Student: What surface of the target does this antibody Fv cover?

Tutor: It covers strands and connecting loops on a PilZ domain-containing protein from Methylobacterium, where hydrophobic side chains lie among charged ones. Every structure and binding effect discussed here is computed, and nothing is measured.

Student: The target sequence is: MSENRSLVRRQTFRHAEIIISAALAFTCSVANLTEAGALLLVRSESAVPDVFDLTIGPSDDRHPCRVIWRLPGEVGVCFETTRAEA

The starting antibody is: VH: QVQLQQSGPGLVKPSQTLSLTCGISGDSISNSNYRWNWLRQSPSRGLEWLGRTKVGDGGSNDYAVSMKSRITINPDTSRNQFSLQLNSVTPEDTAVYYCARAPRYSGGVLENVDMVWGRGTLVTVSS VL: QSVLTQPPSASGTPGQRVTISCSGSSSNIEIPGVNWYQQVPGKPPKLLIYYNNKRASGVSDRFSGSKSGTSASLAISGLQSEDEADYYCEAYVYGLGEVVFGGGTKLTVL

Here is the predicted structure of the unmutated complex.
Amino acid sequence: MSENRSLVRRQTFRHAEIIISAALAFTCSVANLTEAGALLLVRSESAVPDVFDLTIGPSDDRHPCRVIWRLPGEVGVCFETTRAEA
Amino acid sequence: QVQLQQSGPGLVKPSQTLSLTCGISGDSISNSNYRWNWLRQSPSRGLEWLGRTKVGDGGSNDYAVSMKSRITINPDTSRNQFSLQLNSVTPEDTAVYYCARAPRYSGGVLENVDMVWGRGTLVTVSS
Amino acid sequence: QSVLTQPPSASGTPGQRVTISCSGSSSNIEIPGVNWYQQVPGKPPKLLIYYNNKRASGVSDRFSGSKSGTSASLAISGLQSEDEADYYCEAYVYGLGEVVFGGGTKLTVL
């Protein structure tokens, strides 16, 4: 009957931006945010770069990201320890 | 059609605060499809991005790393404008300052990317 | 010295194809991507190319962009006298969030 609630846990959705260039970013939503990564809800998973900076509102914290997997409308990323090589 | 109208003093003394304003006509500063930027250009440093602001959705600013300690960009929704304050200026801050509206879009292929610039304001920092 | 390196000048004759290079690093050109701007004397910069090879609204298809590794290139085909301008590359710095420009290339149409 009523059962375990461990199957799906939704965190508060946060608005986020996938930074493409100085002038452009894709908007997305963050569904599952952890210290190590996130699930991003996007309009087109194939349009998301393999590596990018993600800013997550409202504080707009910056997270260097690498895509781990793609599904329709979803992108799983891991956060990288930032390396500033400019 | 969208126009950006810059105003502010053209001469600022060293150690003072540089203050400029960019008025927006033909669009709203709250338009979520865009971000509102300040840039500058000088012969010695070329083009430099200073920062940008967004309105709504929590509101936030991004600043160039080299500028973060001295710069503030403030949106003003009631006057449909945004400002630049740069503290503790030196002669190296002499430049033509531009405001610009840059596009933002939610995912997918972007068509009709358009960037609108103000005409520029020369600010000289000199005693 | 700018993070992105461009030749200070380039030239061509009407009808020719000219390319302008931009060299950077793995954290600015290779990963996020490159924008290109045209600046005609006396005017503010105008966005030509965004995200490596996509043309901004109203930009002629004579302008094209490409990227390979840590280098990017702007090409102008069918060169016209109106193309005489300064051209700047621009990149976002991955991890830092900073935006950087090249030093600019002055294109002269002979």

How do they meet?

Tutor: Numbering runs sequentially along each chain. Antibody residues carry VH or VL, and all others are the target's. The heavy-chain loop CDR-H3 lies along A23 to T27, while the light-chain loop CDR-L3 covers I19, V51, F52 and D53. VH R35 and VH R104 form salt bridges with E17.

Student: What happens in the first trial, VL Y92→M + VL Y94→M in CDR-L3?

Tutor: Predicted affinity is lower. In the parent sequence, the best design so far, VL Y92 rests on I19 and S21 and hydrogen-bonds to D53. VL Y94 covers V51, F52 and P64 and bonds to E80. Methionine lacks both ring and hydroxyl, which may matter, but the mutant's pose is too uncertain to say.

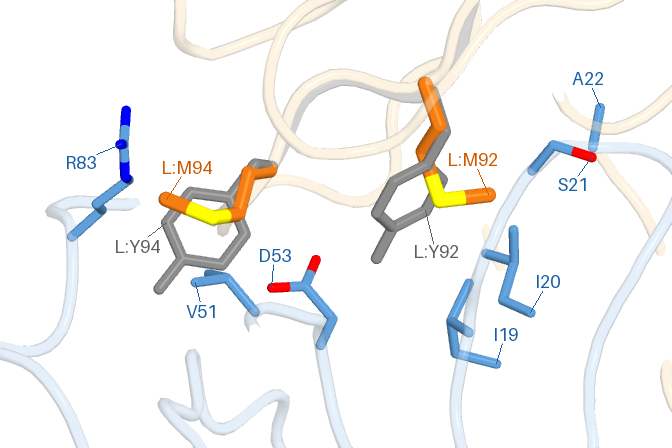
VL Y92→M + VL Y94→M near I19, V51 and D53, with old side chains gray, new ones orange and target residues blue. The close-ups each come from a single predicted structure, whose polar contacts are dashed; the text goes by what most predictions agree on, which may be fewer bonds.

Student: And VH R35→P in CDR-H1?

Tutor: That also lowers predicted affinity. Proline cannot replace arginine's salt bridge to E17 and may distort the backbone, though there is no reliable model of the complex.

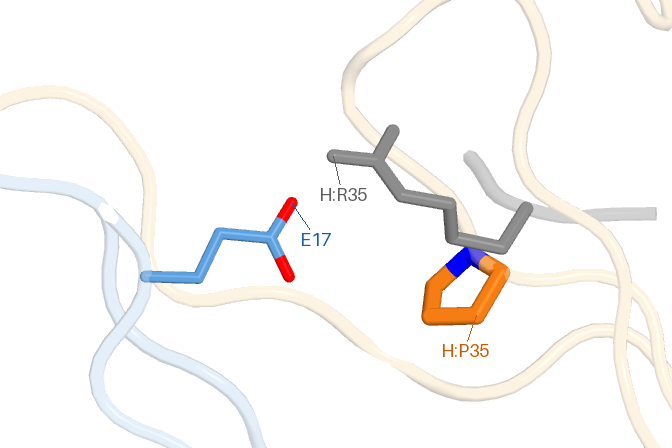
VH R35→P beside target E17.

Student: What about VL V99→I in CDR-L3?

Tutor: Predicted affinity is about the same, so valine stays. The larger isoleucine reaches S21 as well as A22, and VL E90 gains contact with A22. However, VH R52 loses its hydrogen bond to that residue's backbone, perhaps an even trade.

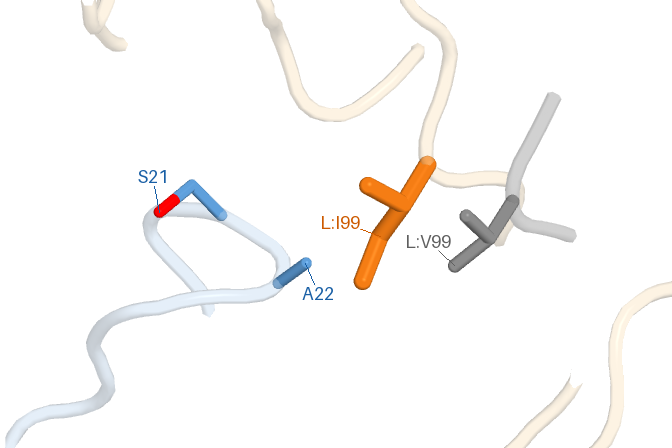
VL V99→I beside target S21 and A22.

Student: How does VH S106→R + VL Y92→R fare?

Tutor: Predicted affinity is much lower. The serine, in CDR-H3, only grazes T27 and R43, while the tyrosine sits against I19 and D53. Arginine might repel R43 at one site or fit poorly at the other, but the mutant cannot be placed with confidence.

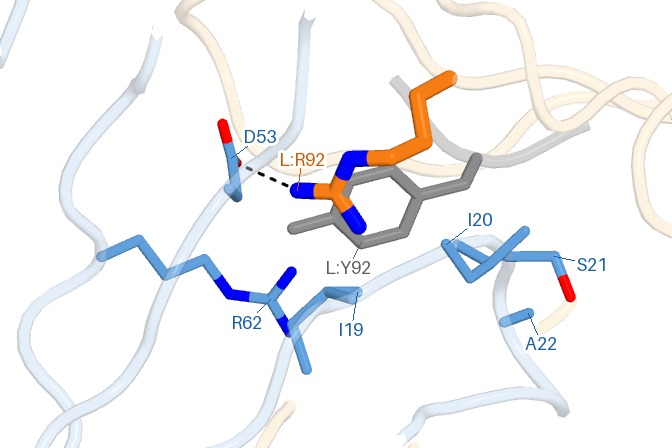
VL Y92→R near target I19, D53 and R62.

Student: What does VL G95→N do in CDR-L3?

Tutor: It leaves predicted affinity essentially unchanged and is not kept. The backbone hydrogen bond to D53 survives. Asparagine adds contact with P64 and a bond to the T81 backbone, with no evident benefit.

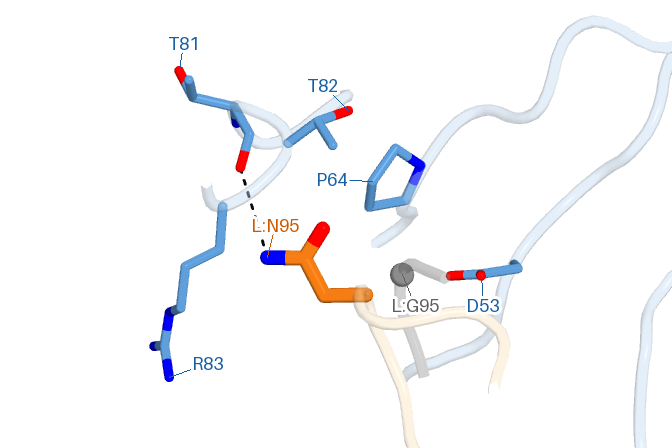
VL G95→N near target D53, P64 and T81.

Student: And VH S106→E + VL I31→S, in CDR-H3 and CDR-L1?

Tutor: Predicted affinity is much higher, and this becomes the parent sequence. Glutamate settles against R43, which serine only brushes, and their opposite charges plausibly help. VL S31 lightly touches V51, where isoleucine has no lasting contact. Elsewhere, VH P103 gains a backbone hydrogen bond with A25, VL P32 meets I20 and VL L47 meets A23, although VH R52 loses its bond to A22. Neither mutation can take the credit alone.

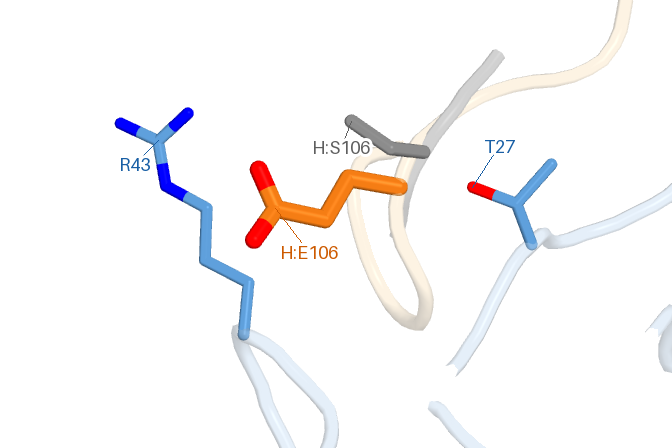
VH S106→E beside target T27 and R43.

Student: What comes of VH A102→H + VL E90→Y, in CDR-H3 and CDR-L3?

Tutor: The pair gives far lower predicted affinity. Alanine fits against A23, which histidine hardly touches. Glutamate hydrogen-bonds to the A22 backbone, while tyrosine finds no stable partner. Backbone bonds to A25 and the VH R104 salt bridge also disappear, suggesting that bulky rings here displace CDR-H3.

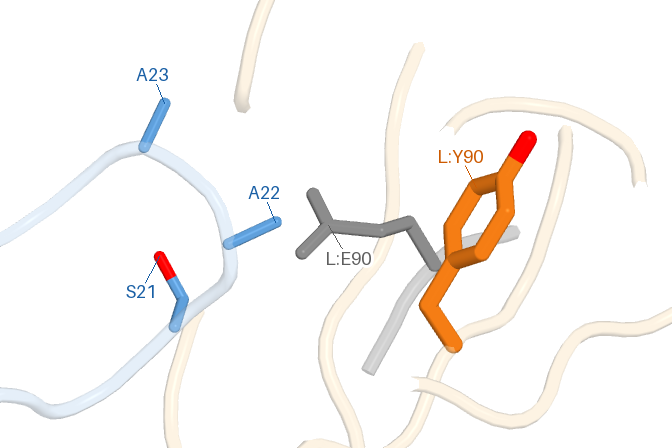
VL E90→Y near target S21, A22 and A23.

Student: How about VH K54→S + VH G58→S in CDR-H2?

Tutor: Predicted affinity is much lower. In this parent, lysine only skims E17, and neither the glycine nor the new serines hold on to the target. The bond between VH P103 and A25 is lost, but the contacts do little to explain so large a drop.

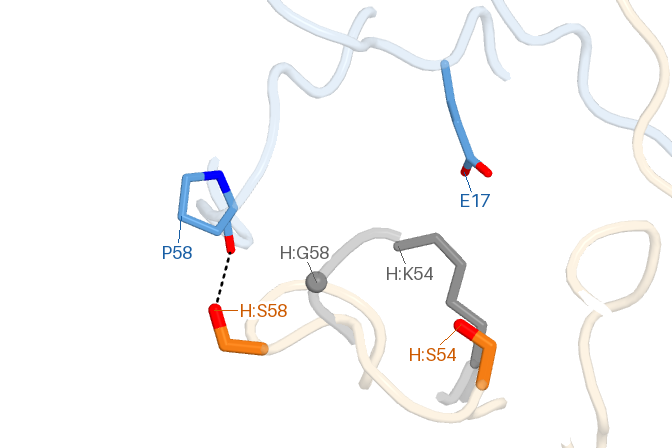
VH K54→S + VH G58→S with target E17 and P58.

Student: What about VH R35→Y + VL Y94→F?

Tutor: Affinity is predicted to be lower. VH Y35 hydrogen-bonds to E17 and touches A25, but gives up the salt bridge. VL F94 still covers V51, F52 and P64, yet has no hydroxyl to bond to E80. Either loss could matter, as could the missing bond between VH P103 and A25.

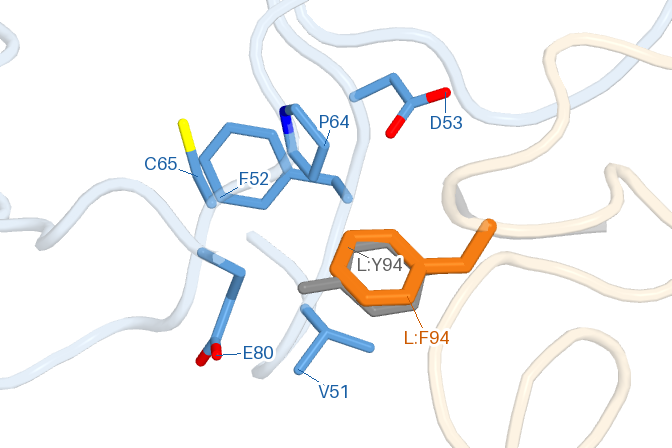
VL Y94→F among target V51, F52, P64 and E80.

Student: And VH P103→I + VH E106→F, both in CDR-H3?

Tutor: Predicted affinity comes out lower. Isoleucine keeps the backbone bond to A25, adds one to A23 and leans on L24. Phenylalanine lies against T27 instead of R43, and neighbouring VH G107 loses its backbone bonds to T27, R43 and S44. Those losses may outweigh the gains.

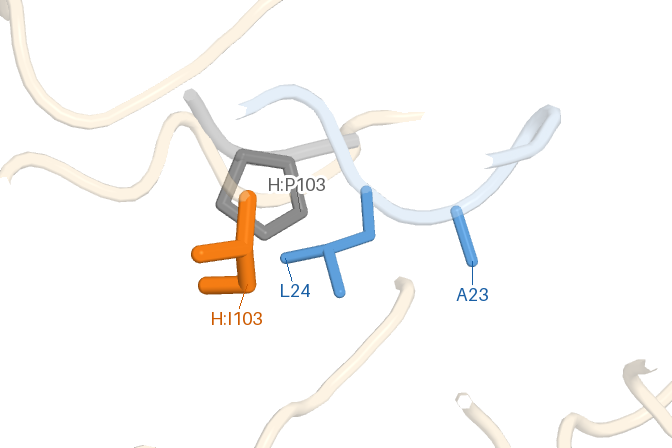
VH P103→I beside target A23 and L24.

Student: What follows from VH V109→Y + VL P32→Y, in CDR-H3 and CDR-L1?

Tutor: Much lower predicted affinity. Valine rests on R43, whereas its replacement makes no steady contact. Proline sits against I20 and P49, and tyrosine there meets V51 instead. VH R104 also loses its salt bridge to E17, so the larger rings may shift the fit.

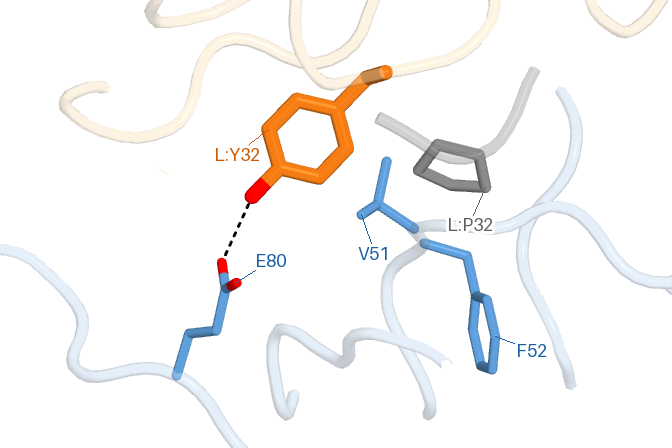
VL P32→Y near target V51, F52 and E80, with the old binder laid onto the new pose.

Student: In the same loops, what does VH M115→I + VL S27→I do?

Tutor: It lowers predicted affinity. Methionine lies against A23, which the branched isoleucine scarcely reaches. VL I27 trades serine's faint touch on R83 for contact with E85. VL L47 also leaves A23 and VH P103 loses its A25 bond, so looser packing around A23 is a possible cause.

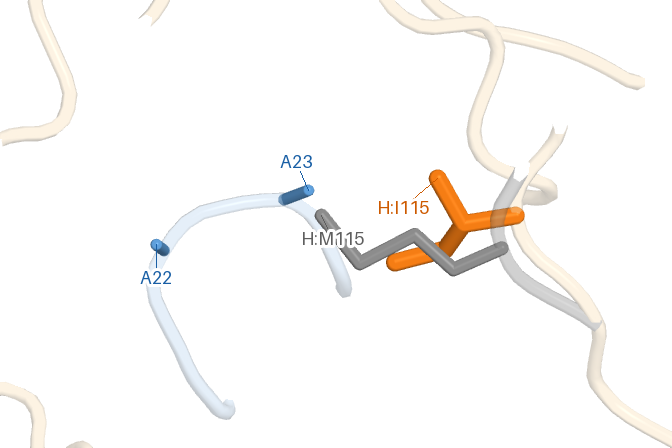
VH M115→I beside target A22 and A23.

Student: How does VH Y105→K in CDR-H3 turn out?

Tutor: Predicted affinity is higher, and the mutation joins the parent sequence. Lysine preserves tyrosine's contact with L24 and its backbone bonds to A25 and T27, while adding contact with F26 and further bonding to T27. It forms no salt bridge, so its flexible carbon chain may simply let the loop lie better along the strand. Farther away, VH S60 bonds to the D60 backbone and VH Y63 to R62, while VL Y50 leaves L24.

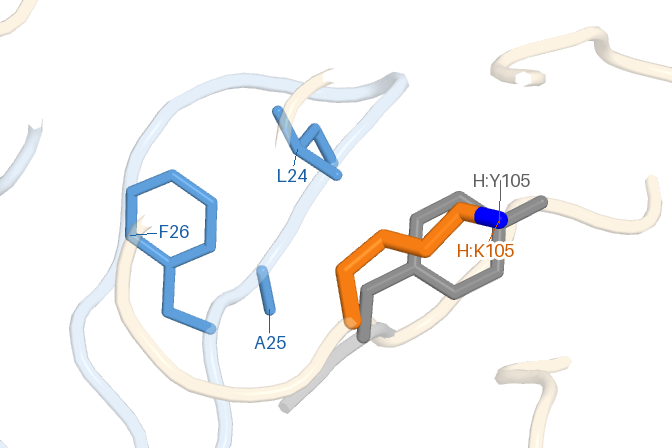
VH Y105→K along target L24, A25 and F26.

Student: And VH E106→D?

Tutor: Predicted affinity hardly moves, and glutamate stays. The shorter aspartate still touches R43 but exchanges the salt bridge for a hydrogen bond to T27. That particular bridge therefore seems replaceable.

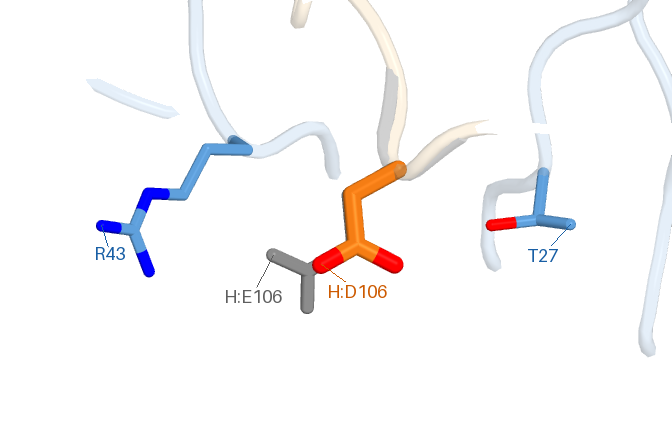
VH E106→D beside target T27 and R43.

Student: What about VH G108→Y in CDR-H3 + VL Y92→F?

Tutor: Predicted affinity is lower. VH Y108 spreads over a hydrophobic patch including I20, F26 and V48, where glycine makes little contact. VL F92 stays against I19 and D53 but lacks the hydroxyl that bonds to D53 and R62, and VH E106 loses its salt bridge. The extra packing apparently fails to compensate, though the mutations' effects cannot be separated.

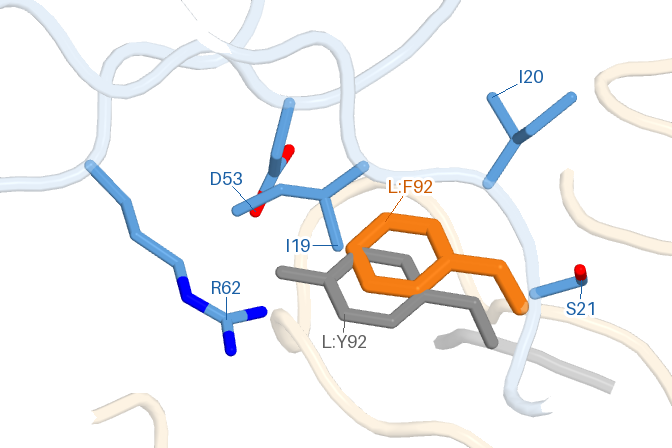
VL Y92→F near target I19, D53 and R62.

Student: What happens with VH D57→E + VH G58→L in CDR-H2?

Tutor: Predicted affinity is roughly level, so the parent sequence stands. Neither acidic side chain engages the target, and leucine, like glycine, merely grazes P58.

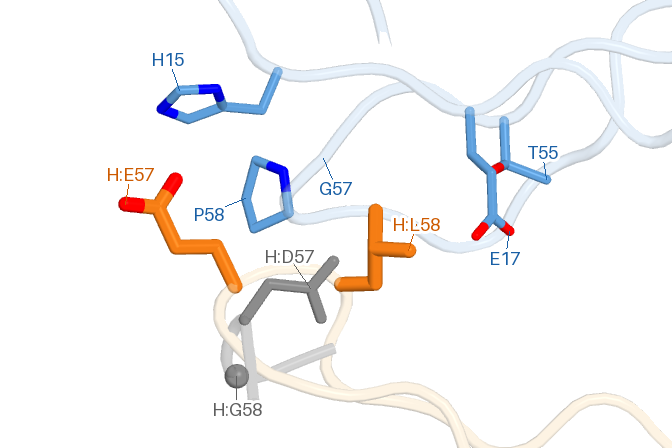
VH D57→E + VH G58→L near target E17 and P58, with the old binder laid onto the new pose.

Student: Which design is best overall?

Tutor: The one carrying VH Y105→K + VH S106→E + VL I31→S. Its predicted affinity is much higher than the starting antibody's, and its interface is modelled with confidence.

Its sequence is: VH: QVQLQQSGPGLVKPSQTLSLTCGISGDSISNSNYRWNWLRQSPSRGLEWLGRTKVGDGGSNDYAVSMKSRITINPDTSRNQFSLQLNSVTPEDTAVYYCARAPRKEGGVLENVDMVWGRGTLVTVSS VL: QSVLTQPPSASGTPGQRVTISCSGSSSNIESPGVNWYQQVPGKPPKLLIYYNNKRASGVSDRFSGSKSGTSASLAISGLQSEDEADYYCEAYVYGLGEVVFGGGTKLTVL

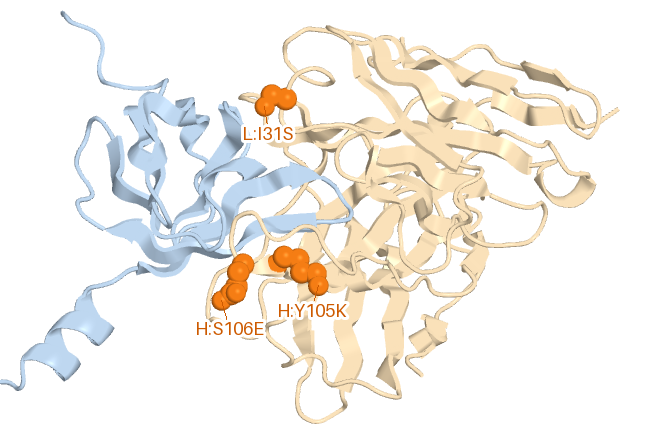
The final complex, with the target pale blue, the binder pale orange and the side chains that differ from the start as orange spheres.

Student: So what does this target want from a binder?

Tutor: The predictions favor a CDR-H3 backbone that hydrogen-bonds to A25, T27, R43 and S44 through VH P103, VH K105 and VH G107. They prefer lysine to tyrosine at VH 105 and accept either acidic residue at VH 106, beside R43. They also favor keeping arginine at VH 35 and VH 104 against E17, and tyrosine at VL 92 and VL 94, where rings cover hydrophobic residues and hydroxyls can reach polar partners.

Around A22 and A23, the models favor retaining VH A102, VH M115 and VL E90. They discourage bulky rings at VH 102, VH 109, VL 32 and VL 90, and serines at VH 54 and VH 58, although that evidence comes from paired mutations. Added packing is no guarantee of higher predicted affinity, especially when existing hydrogen bonds are lost.